# Nanobody mutants against Selenomonas GpW

The target is the GpW protein from Selenomonas, possibly a single domain of it: MARTVTTVQARLELYYEAERRILAGAQSYTIGNRQLTRANLAEIRKTISQLEDELEALMGKSRGISKRVVFMG

Starting nanobody, numbered sequentially along the chain: QVQLQESGGGLVQPGGSLRLSCAASGRIDSNNAMSWFRQAPGKEREFVATAASNGEPPFYADSVQGRFTVSRDNAKNTVYLQMNSLKPEDTAVYYCAIVQFSRRLGLSRYWGQGTQVTVSS

All structures and effects on binding here come from computational prediction, not from measurement.

## 1. A51L/E56N

Predicted binding is weaker with A51L/E56N than with the starting nanobody, which remains the reference. In CDR2, A51 only grazes target T6, while binder E56 hydrogen-bonds to target T4 and the backbone of V5 and T6. The shorter, neutral asparagine may not sustain that network, but the mutant cannot be placed reliably on the target.

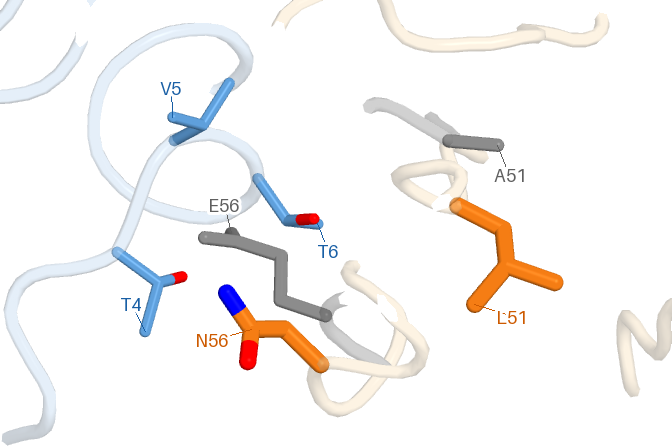
E56N and A51L beside target T4, V5 and T6, with old side chains gray, new ones orange and target residues blue. These views use one predicted model apiece and draw its polar contacts as dashes; some don't hold up in repeat predictions, and the text doesn't count them.

## 2. N32L/L107I

N32L/L107I is expected to hurt binding. N32 in CDR1 hardly reaches target M59, whereas L107 in CDR3 rests against target E52, L55 and E56. Isoleucine branches closer to the backbone and might fit this helical surface less well, though the modelled complex is too uncertain to tell.

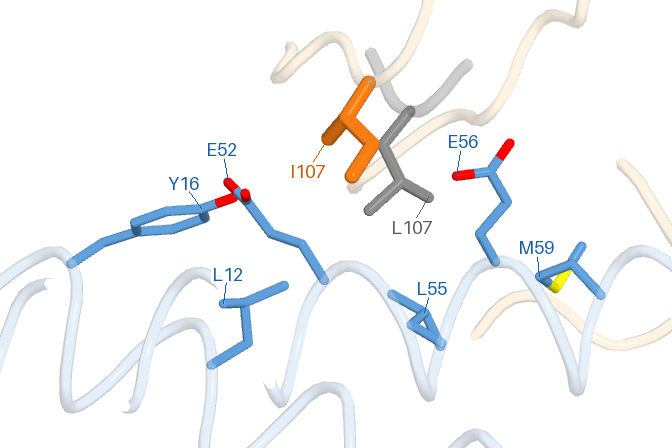
L107I near target Y16, E52, L55 and E56.

## 3. A33L/T50L/Q100W

The modelled interaction gets weaker with A33L/T50L/Q100W. In the reference, A33 (CDR1) lies against target Q9, T50 (CDR2) touches T6 and hydrogen-bonds to Q9, and Q100 (CDR3) skims M59. All three replacements add hydrophobic bulk, but no dependable binding geometry emerges to explain the loss.

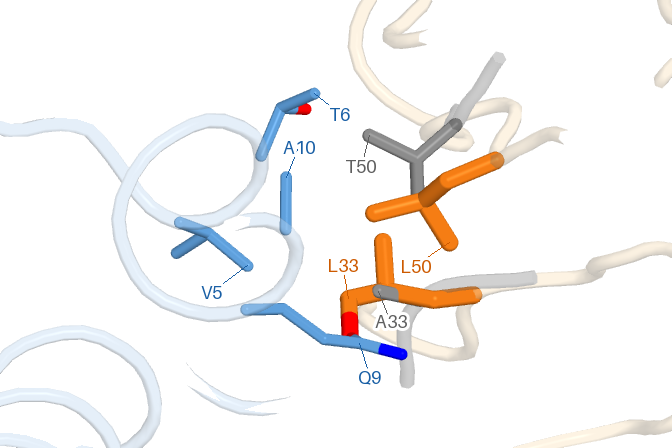
T50L and A33L with target V5, T6, Q9 and A10.

## 4. N54M/E56L/L107H

N54M/E56L/L107H is predicted to impair binding severely. N54 in CDR2 has little contact with target V5. Leucine at binder position 56 cannot make glutamate's side-chain hydrogen bonds, and histidine puts a polar ring where L107 meets target L55. Either could be costly, but the mutant's placement is unresolved.

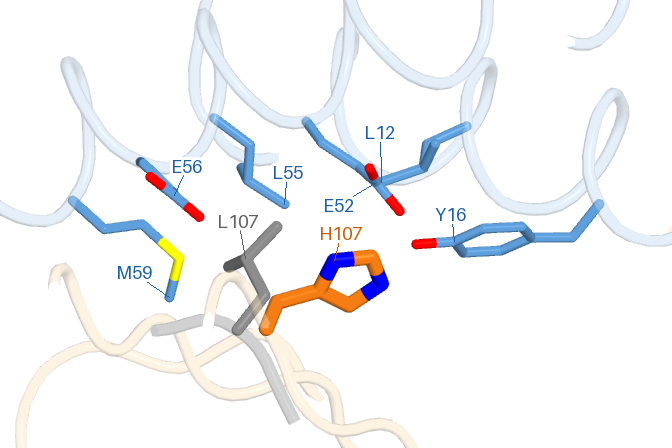
L107H overlaid on the reference pose, near target E52, L55 and E56.

## 5. T50Y/A52R/F101M

With T50Y/A52R/F101M, predicted binding is much weaker. The small CDR2 residues T50 and A52 sit against target T6 and V5, where tyrosine and arginine may be too large. Methionine also removes the CDR3 ring that covers target E56, M59 and G60. Both explanations are inferences, since the new contacts cannot be trusted.

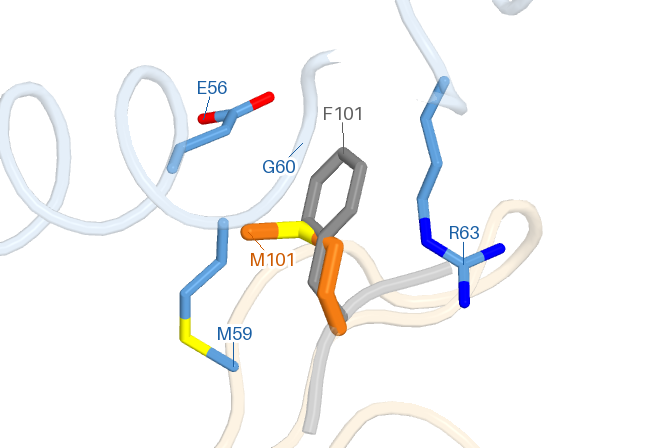
F101M beside target E56, M59, G60 and R63.

## 6. S35D/G55R/F101Y

S35D/G55R/F101Y is expected to hurt considerably. S35 hydrogen-bonds to target Q9, and G55 in CDR2 has no persistent contact. Aspartate could bring an unwelcome charge near target E13, and losing glycine could restrict the loop, while tyrosine keeps the ring at 101. No convincing complex is available to test these ideas.

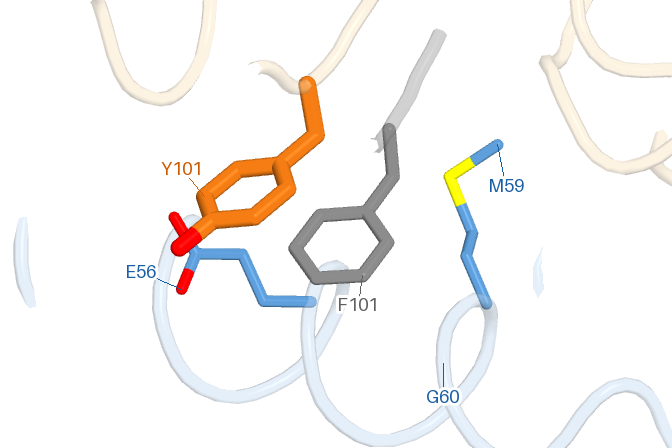
F101Y superimposed on the reference pose, with target E56, M59 and G60.

## 7. E56R/F101V/R109F

The modelled interaction gets far weaker with E56R/F101V/R109F. This mutant reverses the charge that faces target T4 to T6, shrinks the side chain over target M59, and removes the salt bridge from R109 in CDR3 to target E13. Losing several anchors together is a plausible cause, although its position on the target is uncertain.

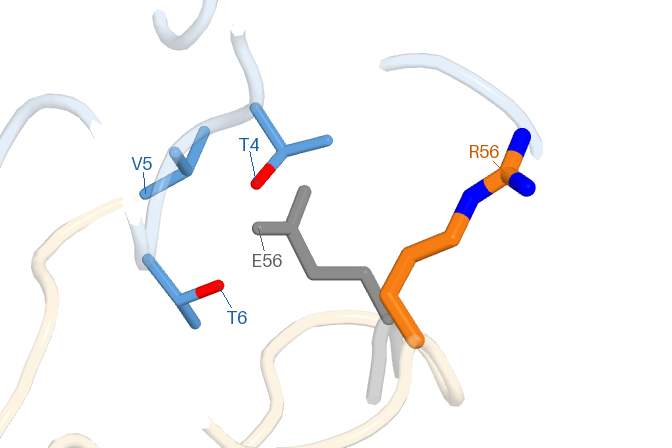
E56R mapped onto the reference pose, next to target T4, V5 and T6.

## 8. V99R/F101Y

V99R/F101Y is predicted to improve binding greatly and becomes the reference. In CDR3, V99 only rests on target Q9. The longer arginine hydrogen-bonds to target Q9 and Y16 and lies against Q9 and L55, while Y101 keeps phenylalanine's contacts with target E56, M59 and G60. Elsewhere, binder E44 gains target R21 and binder F59 loses T6 and T7.

Arginine's reach and polar tip probably account for the gain, though neither mutation is tested alone. F101Y also appears in mutant 6, so its companions evidently matter.

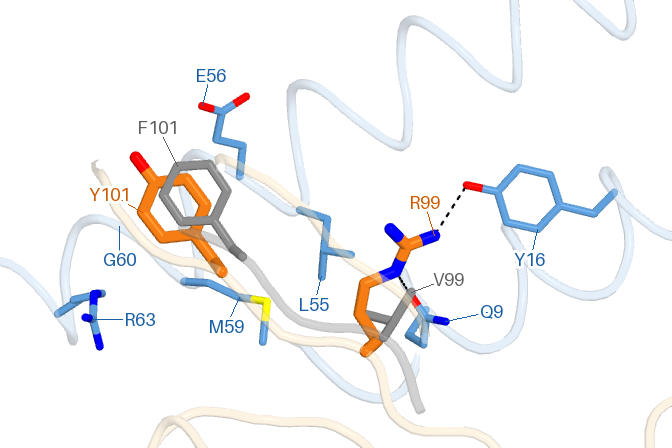
V99R and F101Y among target Q9, Y16, L55, E56, M59 and G60.

## 9. P58Y/R103S/R104S

Predicted binding is weaker for P58Y/R103S/R104S, so the reference stands. Position 58 in CDR2 just brushes target T6 as either residue. In CDR3, R103 loses a marginal contact with target R63, and position 104 has no lasting partner before or after. These contacts do not explain the decline.

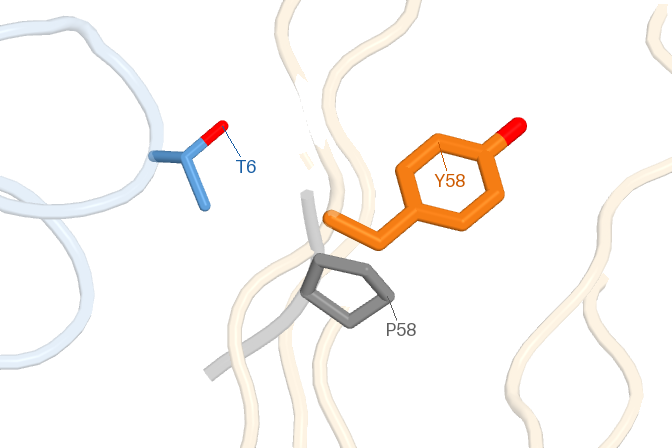
P58Y next to target T6.

## 10. Y101R/S102T/R103N

Y101R/S102T/R103N is expected to hurt. R101 forms a salt bridge and a backbone hydrogen bond with target E56 but gives up the packing against M59 and G60. T102 and N103 make no stable contacts. Binder R99 trades its bond to target Y16 for a salt bridge with E13, and L107 loses target E52. The new charge pairs apparently do not make up for what is lost.

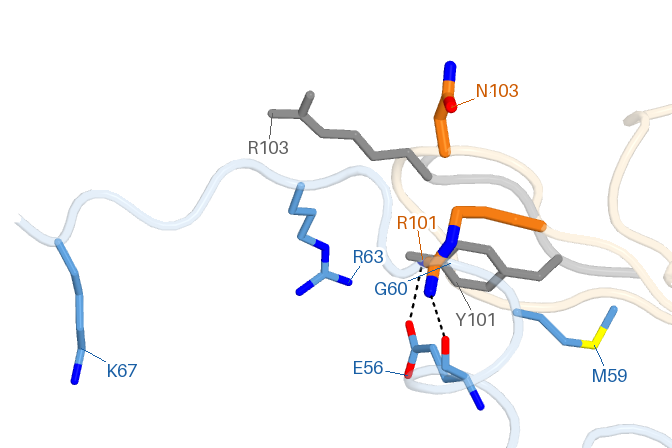
Y101R and R103N near target E56, M59, G60 and R63.

## 11. A33W/R103W/R109H

A33W/R103W/R109H is predicted to impair binding sharply. Tryptophan may overfill the space between binder position 33 and target Q9, while position 103 had little contact to lose. Histidine, shorter and mostly neutral, is unlikely to preserve R109's salt bridge to target E13. The structure is too doubtful to separate these effects.

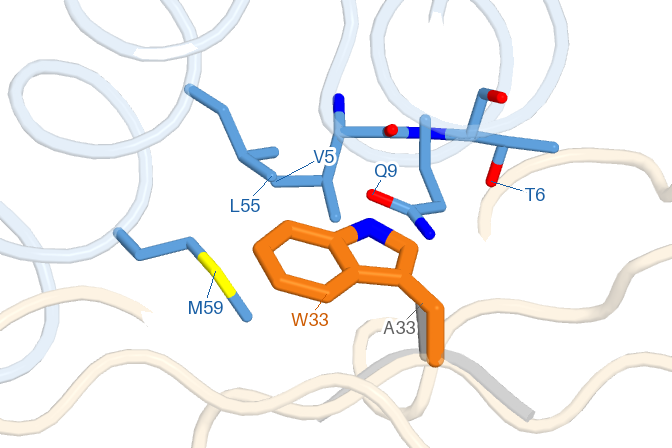
A33W laid over the reference pose, with target V5, Q9, L55 and M59.

## 12. A33S/Y101H/R109L

The modelled interaction gets much weaker with A33S/Y101H/R109L. S33 only grazes target Q9. H101 keeps target M59 and hydrogen-bonds to target E56 and R63, the latter through its backbone, but no longer covers G60. L109 loses both target E13 and Y16, and binder R99 again swaps its Y16 bond for an E13 salt bridge.

Removing R109 also ends a possible repulsion with target R20, yet the lost contacts seem to matter more.

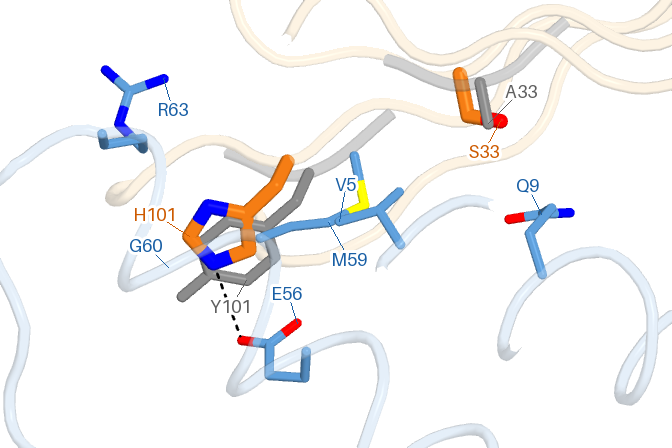
Y101H and A33S with target V5, Q9, E56, M59, G60 and R63.

## 13. E56V/P57Y/L107F

Predicted binding is far weaker with E56V/P57Y/L107F. Valine cannot reproduce the hydrogen bonds from binder E56 to target T4 through T6. P57 contributes little contact but may stiffen CDR2, and phenylalanine may crowd the L107 site on target L55. As with the other replacements of binder E56, the model finds no credible arrangement.

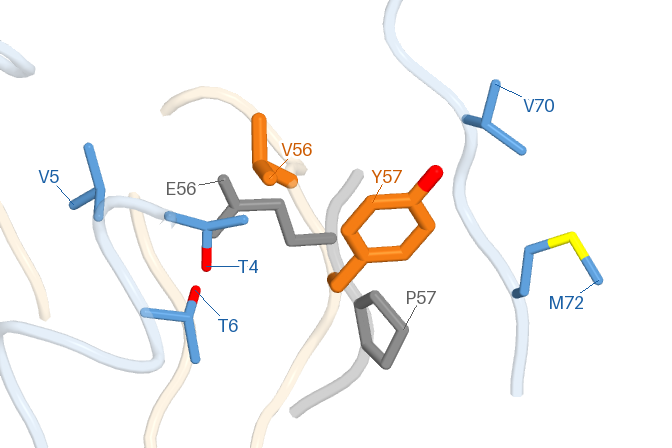
E56V and P57Y near target T4, V5 and T6.

## 14. A33L/Q100W

A33L/Q100W leaves predicted binding about the same and is not kept. L33 extends from target Q9 to V5, T6, L55 and M59, while W100, like glutamine, scarcely meets M59. Binder P57, F59 and Y101 pick up contacts, but R99 stops packing against target Q9 and L55, and binder N31 against M59. Gains and losses may cancel.

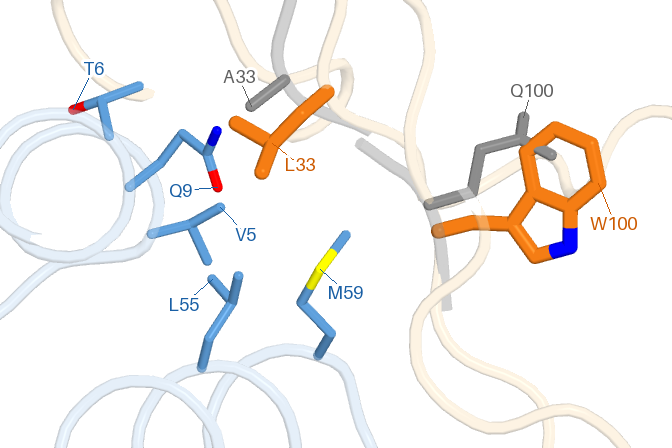
A33L and Q100W with target V5, T6, Q9, L55 and M59.

## 15. S35N/P57K/Y101D

S35N/P57K/Y101D is expected to hurt badly. N35 and K57 remain in only faint contact with target Q9 and T6, respectively. D101 keeps target M59 and G60 and forms a salt bridge with R63, but loses target E56, whose charge may repel it. Binder R99 also loses its bond to target Y16, R109 its packing on Y16, and L107 its contact with E52, suggesting that CDR3 as a whole sits less snugly.

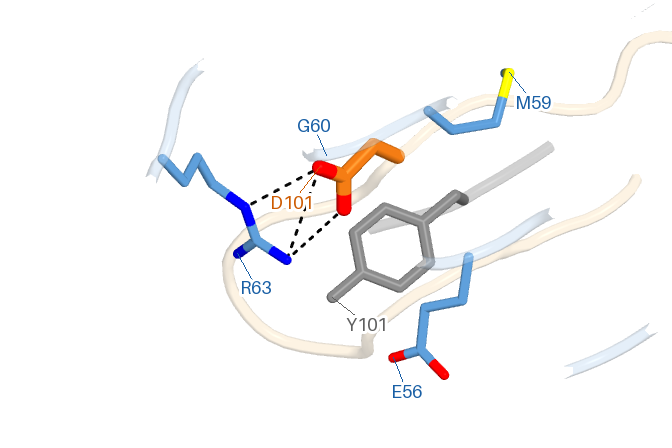
Y101D beside target E56, M59, G60 and R63.

## 16. A33L/T50L/F59Y

Predicted binding is stronger with A33L/T50L/F59Y, which becomes the reference. L33 adds target V5 and L55 to its contact with Q9, and L50 adds A10 to T6 and Q9. Y59 in CDR2 rests on target A10 as phenylalanine did. Binder N31, E44 and F47 lose packing on target M59, R21 and A10, respectively.

The leucines probably help by filling in nonpolar contact around target Q9, though neither is isolated. Both also occur in mutant 3, with Q100W and without F59Y or V99R/F101Y, so any benefit appears to depend on context.

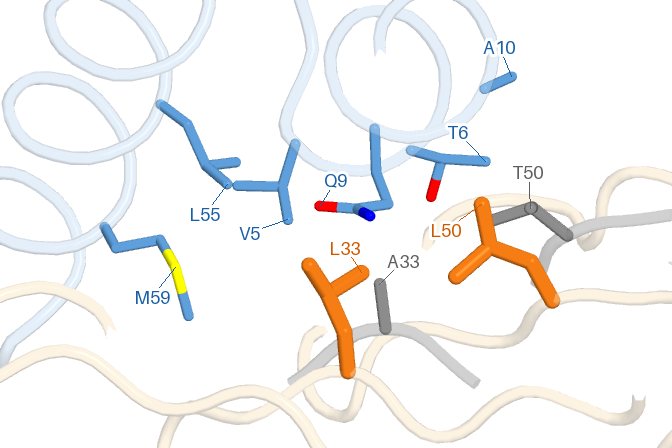
A33L and T50L against target V5, T6, Q9, A10 and L55.

## What the predictions favor

The best design carries A33L/T50L/F59Y/V99R/F101Y. Its predicted binding is far stronger than the starting nanobody's, with moderate confidence in the modelled interface.

Final sequence: QVQLQESGGGLVQPGGSLRLSCAASGRIDSNNLMSWFRQAPGKEREFVALAASNGEPPYYADSVQGRFTVSRDNAKNTVYLQMNSLKPEDTAVYYCAIRQYSRRLGLSRYWGQGTQVTVSS

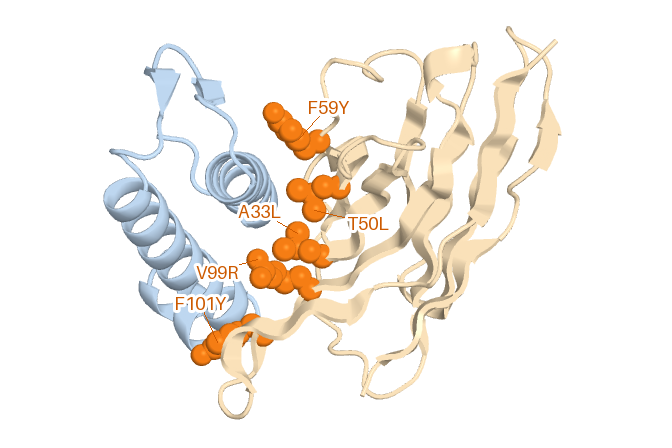
The final complex, with the target pale blue, the binder pale orange and the mutated side chains as orange spheres.

Along the target's first helix, the predictions favor glutamate at binder position 56 to hydrogen-bond around T4 to T6, and leucines at 33 and 50 to cover V5 to A10. They also favor long, positive side chains in CDR3: R99 for target Q9 and Y16, and R109 for target E13. On the other helix, they favor a large aromatic residue at 101 over target E56, M59 and G60, and leucine at 107 against target E52 and L55.

Mutants that replace binder E56, L107 or R109, put a charge at 101, or put a bulky ring at 33 or 50 all fare worse in the model. These are changes to avoid, bearing in mind that each is tested only alongside other mutations.